Substitutions in a nanobody designed against a bacterial 8-oxo-dGTP diphosphatase

Target, 8-oxo-dGTP diphosphatase: MKKTVQVVGAVIENEHGEILCALRSNAMSLPNLWEFPGGKIEDGEKPEETLCREIHEELGCDIEVAQMVEDTTYDYGNIIVNLRTYLAKIVRGEPDAAEHAALVWIPRVSLKSLIWAPADIPAVEILSAERTETA

Starting nanobody (VHH): QVQLVETGGGSVQAGDSLTLSCAASERLFSFFLIGWYRQVPGKEREPVAALVISADITNYADSVEGRFTISRDNAKNTMYLRMSSLKPEDTAVYYCAALGPRPTGYGYIYWGQGTQVTVSS

Computed backbone of the complex, before any changes:
Amino acid sequence: MKKTVQVVGAVIENEHGEILCALRSNAMSLPNLWEFPGGKIEDGEKPEETLCREIHEELGCDIEVAQMVEDTTYDYGNIIVNLRTYLAKIVRGEPDAAEHAALVWIPRVSLKSLIWAPADIPAVEILSAERTETA
Amino acid sequence: QVQLVETGGGSVQAGDSLTLSCAASERLFSFFLIGWYRQVPGKEREPVAALVISADITNYADSVEGRFTISRDNAKNTMYLRMSSLKPEDTAVYYCAALGPRPTGYGYIYWGQGTQVTVSS
């Protein structure tokens, strides 16, 4: 039976309605694909705890976690990933690309123009179809 | 005004190779991302390959990985899509697009006019 990994991702939104997108580095599995930053849920953690810990570690900022966007299961062949994505906002600090190859703030209407990791795609579809704000 | 002009489209047989070119009216490094998209009639435009300029990283849609290669010539302000092992499913209008410099709070995409690629079985 294939191993299933429980993963969370943060859909971090700024005051302009843009979403923080992170480019996976060459050193990661599924390299060079865009993702919502996050990580594996560790034993004893709730999803929100994992998100706050992972975002602090990866981006150097603190977030407040809000409602879930999507719960996706994707079969990569040798491993199954369950990805839960949550809306979030930064409450302290600014994101730094310490672990990712790049970070970019993207308006919802443009999210589908990036090439995403497969598990992230269902959340991207929902976010890009939602009401958007423009200046 | 940013202009993108695609060339190199045409009709080929399955298994053939074809190289598309996208000439930009501005320097490529002034964009955040530049890439290739394609559209089959009746379907949404989908990304094919992209070059993230700041990171110098290429990425590819799963359906073309290993068959298509994106590259650039900065001196000519030109991006290329080398397509090999073409399949009938690759038949589409191919667009070059660039995600330009972001005004505060906004991003926007510049599109070319498109070039037809037809792959016969």

Residues are numbered sequentially along each chain, not by an antibody scheme. The site centres on the target's hydrophobic strand residues Leu23, Trp34, Val104 and Ile106, bordered by loops and a helix bearing Ser110, Lys112 and Ser113. All three CDRs of the starting nanobody contribute, as does its framework: Tyr37 hydrogen bonds to the backbone of target Ser113, Glu44 forms a salt bridge with target Lys112, and Pro47 rests against target Ile115. All structures and binding changes described here are computed predictions, not measurements.

(1) The first mutant combines V52A and R102Q. In the starting design, CDR2 Val52 sits against target Leu23 and Trp34, while CDR3 Arg102 has no lasting contact. The mutant is predicted to bind far less avidly than the starting design, which remains the current lead. It cannot be placed reliably on the target. A plausible cause is that alanine is too small to cover this hydrophobic patch, although the two substitutions are not tested separately.

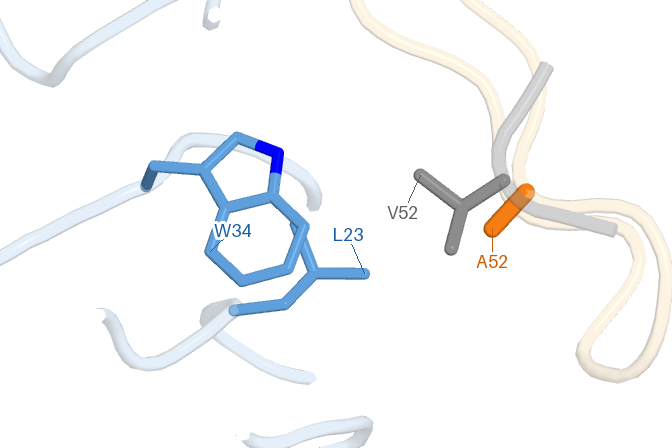
V52A, overlaid on the earlier pose, with the old side chain in gray, the new one in orange, and target Leu23 and Trp34 in blue. Dashes in these pictures mark polar contacts in a single prediction; some don't hold up in repeat predictions, and the text doesn't count them.

(2) T104G and G107S both alter CDR3. Thr104 makes no consistent contact, and Gly107 only grazes target Glu18 and Pro107. When the pair is applied, contact with the target is expected to strengthen, and this mutant becomes the current lead. Ser107 hydrogen bonds to the backbone of target Trp105, bonds through its own backbone to Glu18 and lies against Pro107, while binder Phe32 loses contact with target Trp34. Gly104 stays unengaged, so the serine's bonds are the likelier, though unproven, source of the gain.

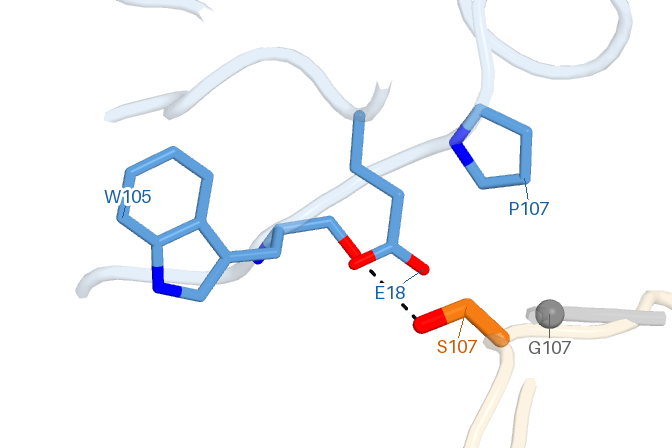
G107S beside target Glu18, Trp105 and Pro107.

(3) Y106L replaces a CDR3 tyrosine that leans on target His16. Under this substitution, the predicted affinity hardly moves, and Tyr106 is retained. Leu106 contacts both His16 and Glu18 of the target, suggesting that an aromatic ring is not essential here.

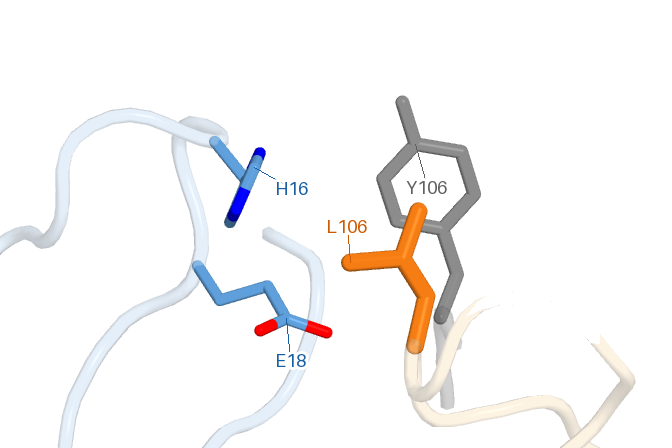
Y106L with target His16 and Glu18.

(4) V52E introduces an acidic side chain where valine meets target Leu23 and Trp34. Following this substitution, the modelled complex is far less stable, and the current lead stands. No dependable binding mode emerges. Burying a carboxylate against nonpolar residues is probably costly, and together with mutant 1 this suggests a need for both valine's bulk and its hydrophobicity.

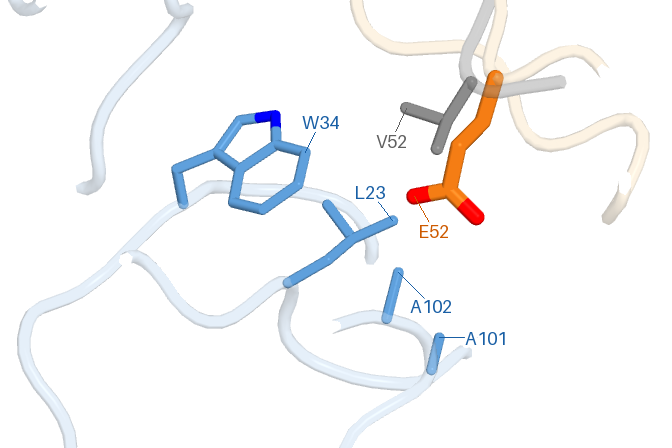
V52E, overlaid on the earlier pose, among target Leu23, Trp34, Ala101 and Ala102.

(5) L33A and I57N change CDR1 and CDR2. Binder Leu33 lightly brushes target Trp34 and Leu114, and Ile57 lies against target Leu23 and Asn32. This mutant is expected to bind much less avidly than the current lead and is set aside. Its position on the target is uncertain. Both substitutions remove nonpolar surface near the hydrophobic strands, so either could be responsible.

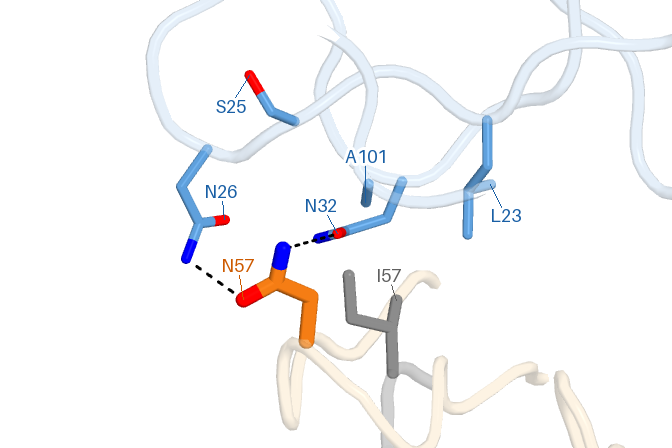
I57N with target Leu23, Ser25, Asn26, Asn32 and Ala101.

(6) I109F enlarges a CDR3 residue that only just reaches target Ser110 and Ser113. With this substitution applied, binding is predicted to strengthen, and Phe109 joins the current lead. The ring rests against both serines of the helix. The gain belongs to this single change, probably because the longer, flatter side chain fills space that isoleucine leaves open.

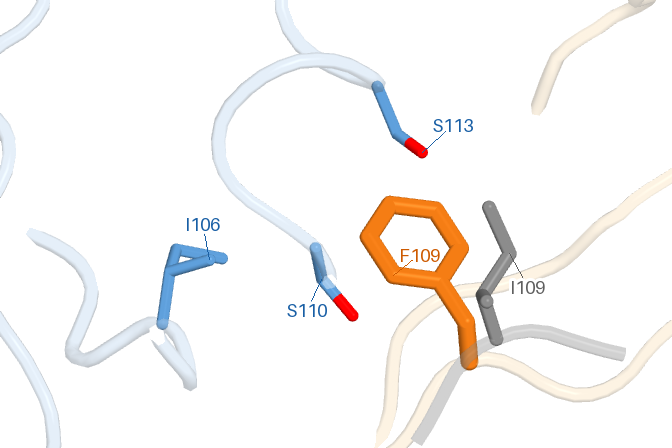
I109F near target Ile106, Ser110 and Ser113.

(7) N59V replaces a CDR2 asparagine that hydrogen bonds to the backbone of target Asn32 and contacts Ile115. Under N59V, the computed affinity moves downward, so Asn59 stays. Valine keeps the contact with target Ile115 but has no polar side-chain group, and the missing hydrogen bond is the likely cost.

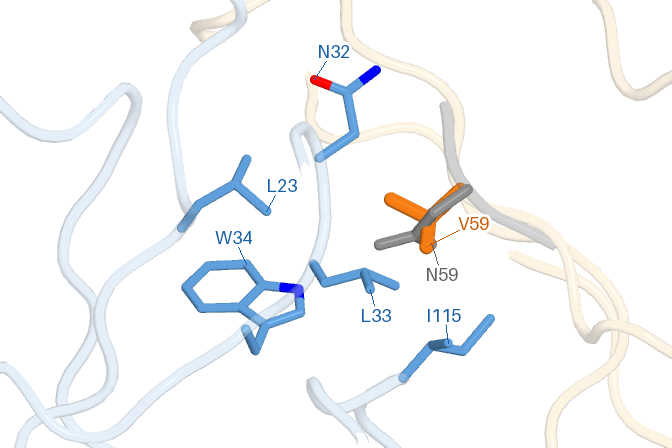
N59V with target Leu23, Asn32, Leu33, Trp34 and Ile115.

(8) L99S and S107N both fall in CDR3. Leu99 sits against target Ile106, and Ser107 bonds to target Glu18 and Trp105. Following these substitutions, the complex is predicted to be less stable, and neither is kept. Ser99 makes no lasting contact, while Asn107 preserves the bond to the Trp105 backbone but loses the one to Glu18. Either loss could account for the decline.

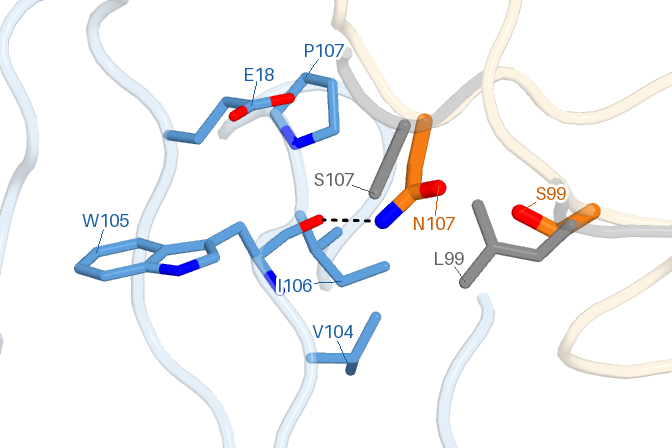
S107N and L99S with target Glu18 and Val104 through Pro107.

(9) S54W and Y106A enlarge one side chain and shorten another. CDR2 Ser54 grazes target Ala102, and Tyr106 now contacts target His16 and Glu18. The mutant is predicted to bind far less avidly than the current lead and is dropped. Trp54 presses against Ala102, but Ala106 keeps only a faint contact with Glu18, and binder Ala55 parts from target Ala101. The tryptophan may displace its neighbour, alanine may be too small at 106, or both.

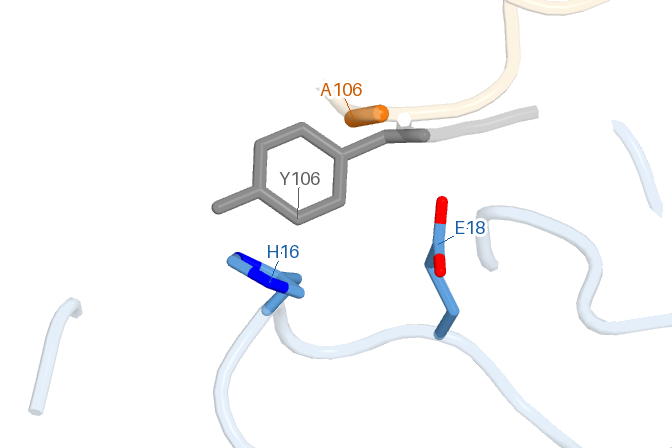
Y106A beside target His16 and Glu18.

(10) R102Y and Y106T return to CDR3, where Arg102 has no regular partner and Tyr106 lies against target His16 and Glu18. When both are applied, contact with the target is expected to strengthen, and the mutant becomes the current lead. Tyr102 is likewise unengaged, and Thr106 touches the same two residues as the tyrosine it replaces. The contacts do not explain the gain, and neither substitution can be credited alone.

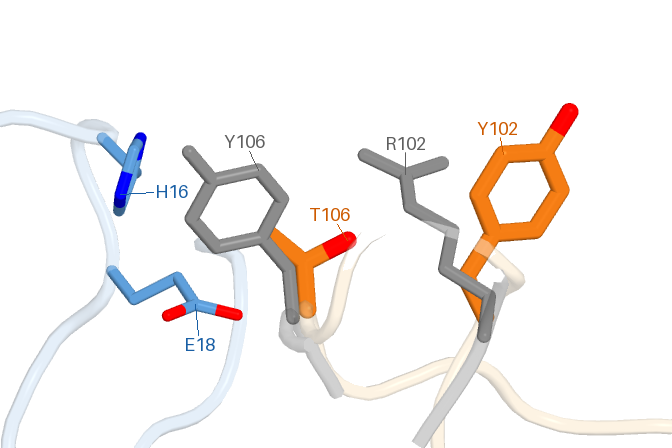
Y106T and R102Y with target His16 and Glu18.

(11) L33N is paired with S107I. Binder Leu33 skims target Trp34 and Leu114, while Ser107 holds its bonds to target Glu18 and Trp105. Under this pair, the predicted affinity falls sharply, leaving the current lead unchanged. No reliable placement is found. Isoleucine is bulkier than serine and lacks its hydroxyl, while asparagine brings polarity near a hydrophobic surface, so both may contribute.

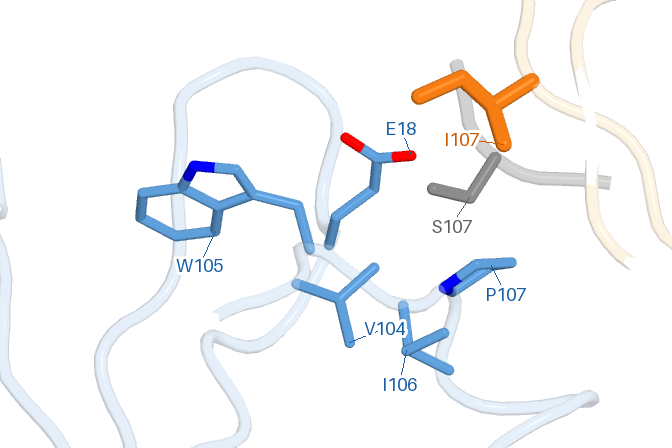
S107I, overlaid on the earlier pose, with target Glu18 and Val104 through Pro107.

(12) A55G and L99M alter CDR2 Ala55, which touches target Ala101, and Leu99, which meets target Ile106. Following these substitutions, the modelled complex is less stable, and both are discarded. Met99 still reaches Ile106, but Gly55 disengages. Val52 also loses target Leu23 and Trp34, and Ser107 loses its bond to Glu18. Glycine may loosen CDR2, although an effect of the methionine cannot be excluded.

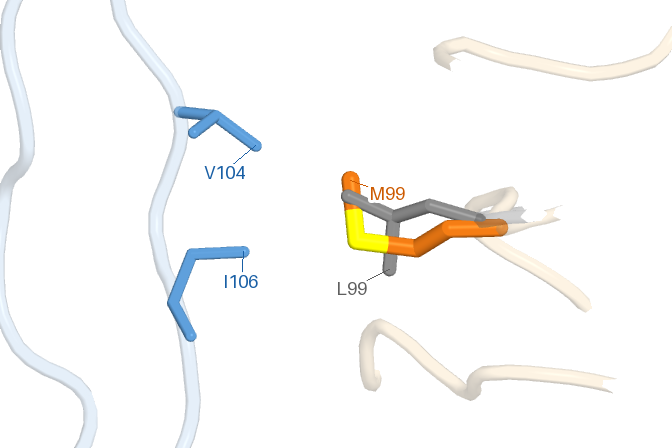
L99M near target Val104 and Ile106.

(13) F32L accompanies S107D. In the current lead, CDR1 Phe32 nestles among target Trp34, Ala102 and Val104, and Ser107 bonds to target Glu18 and Trp105. The mutant is expected to bind less avidly and is not carried forward. Leu32 merely brushes Val104, Asp107 makes neither hydrogen bond, and binder Thr106 loses Glu18. Leucine probably covers the patch less well than a ring, and aspartate may be repelled by the target's glutamate.

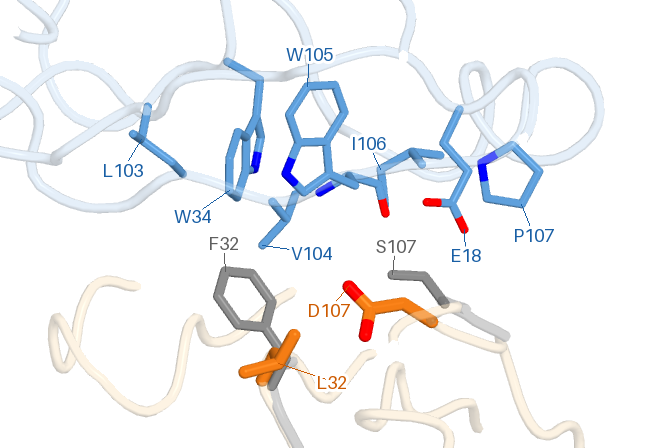
S107D and F32L with target Glu18, Trp34 and Leu103 through Pro107.

(14) F32W and L99I reshape two hydrophobic residues: Phe32, which contacts target Trp34, Ala102 and Val104, and Leu99, which contacts target Ile106. When they are applied, binding is predicted to weaken greatly, so the current lead stands. Trp32 retains only Val104, and Ile99 scarcely reaches Ile106. Shape, as well as hydrophobicity, appears to matter at one or both positions.

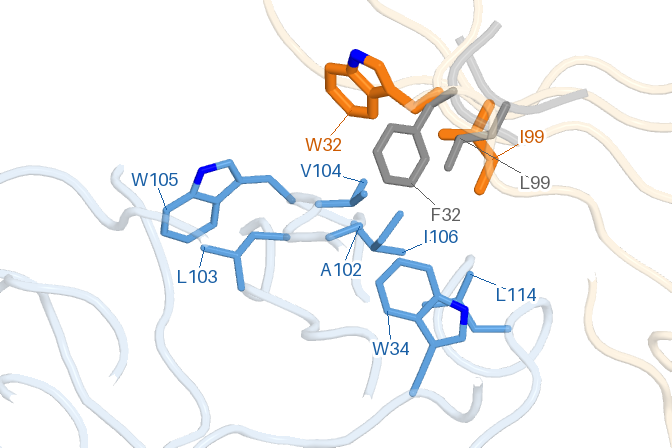
F32W and L99I with target Trp34, Ala102 through Ile106, and Leu114.

(15) F32R places a charge where Phe32 meets target Trp34, Ala102 and Val104, and F109I removes the ring lying on target Ser110 and Ser113. Under this pair, the expected affinity drops steeply, and neither is adopted. The nanobody shifts position. Arg32 forms a salt bridge with target Glu18, bonds to the Trp105 backbone and touches Val104, while Ser107 gains a bond to Glu18 and contact with Pro107. However, Ile109 only grazes the helix, and binder Val52, Ala55 and Ile57 lose target Leu23, Ala101 and Asn32, respectively. The new polar contacts apparently cannot repay the lost packing.

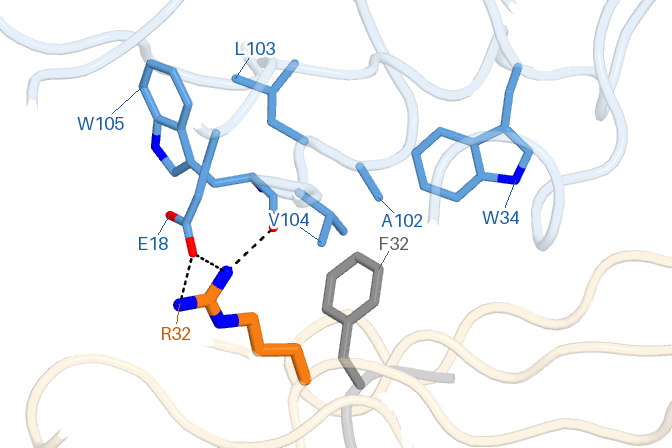
F32R with target Glu18, Trp34 and Ala102 through Trp105.

(16) A55S and L99N put polar groups where Ala55 touches target Ala101 and Leu99 touches target Ile106. Following these substitutions, the complex is predicted to be far less stable, and the current lead is retained. The binding mode is unresolved. Both new side chains would probably have to shed water against nonpolar partners, though their separate effects are unknown.

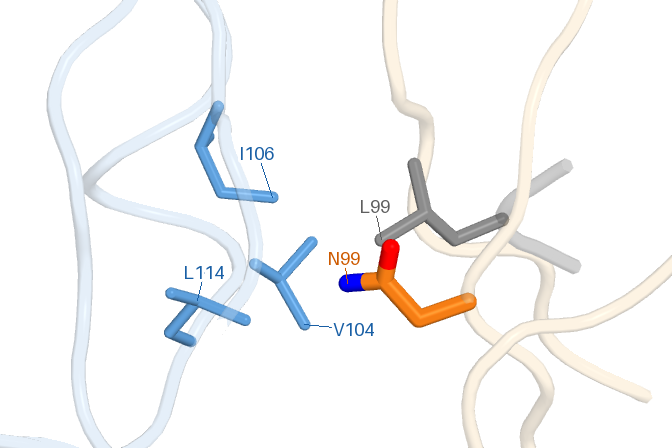
L99N near target Val104, Ile106 and Leu114.

(17) F32H changes only the ring that contacts target Trp34, Ala102 and Val104. The mutant is predicted to bind less avidly than the current lead, so Phe32 stays. His32 keeps Val104 alone, suggesting that its smaller, more polar ring cannot span this hydrophobic patch.

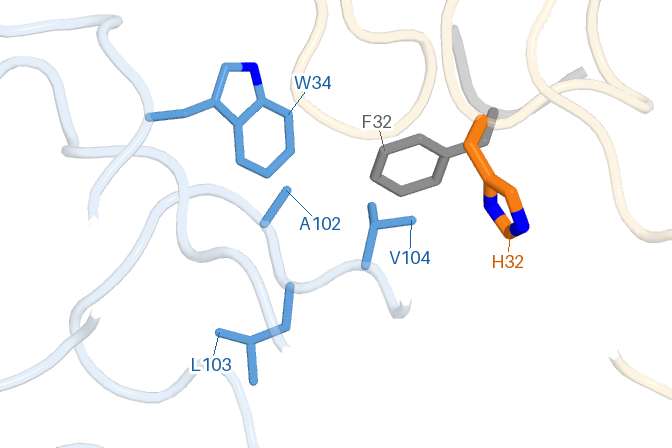
F32H with target Trp34, Ala102, Leu103 and Val104.

The best design overall is mutant 10, which carries R102Y, T104G, Y106T, G107S and I109F, all in CDR3. It is predicted to bind far better than the starting nanobody, and its interface is modelled with confidence.

Final nanobody: QVQLVETGGGSVQAGDSLTLSCAASERLFSFFLIGWYRQVPGKEREPVAALVISADITNYADSVEGRFTISRDNAKNTMYLRMSSLKPEDTAVYYCAALGPYPGGTSYFYWGQGTQVTVSS

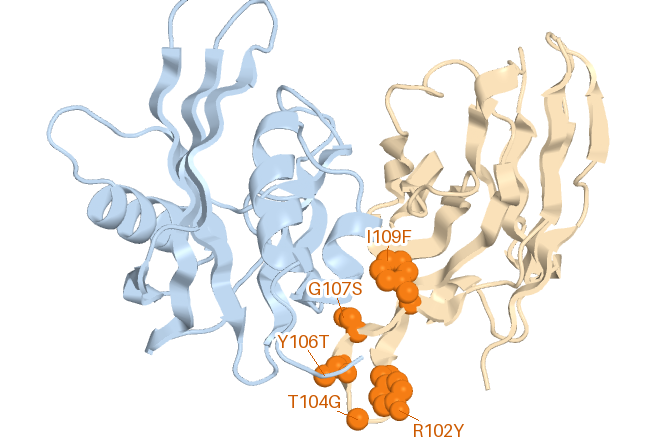
The final complex, with the target in pale blue, the binder in pale orange and the substituted side chains as orange spheres.

For this target, the predictions favor closely fitted nonpolar side chains over the strands: binder Phe32 on target Trp34, Ala102 and Val104, Val52 on Leu23 and Trp34, Ala55 on Ala101, Ile57 on Leu23, and Leu99 on Ile106. Against the target helix, they prefer phenylalanine to isoleucine at binder position 109. Single substitutions support the choices at 32, 52 and 109, whereas the others rest on paired changes.

Around this core, the predictions favor small polar side chains that bond to the target backbone, namely binder Asn59 with target Asn32 and binder Ser107 with target Trp105. Binder position 106 accommodates tyrosine, leucine or threonine, and the framework contacts of Tyr37, Glu44 and Pro47 persist but are untested. The predictions disfavor adding charge or polarity to the hydrophobic contacts, shrinking or reshaping the side chains that already fit, and giving up the hydrogen bonds at binder positions 59 and 107.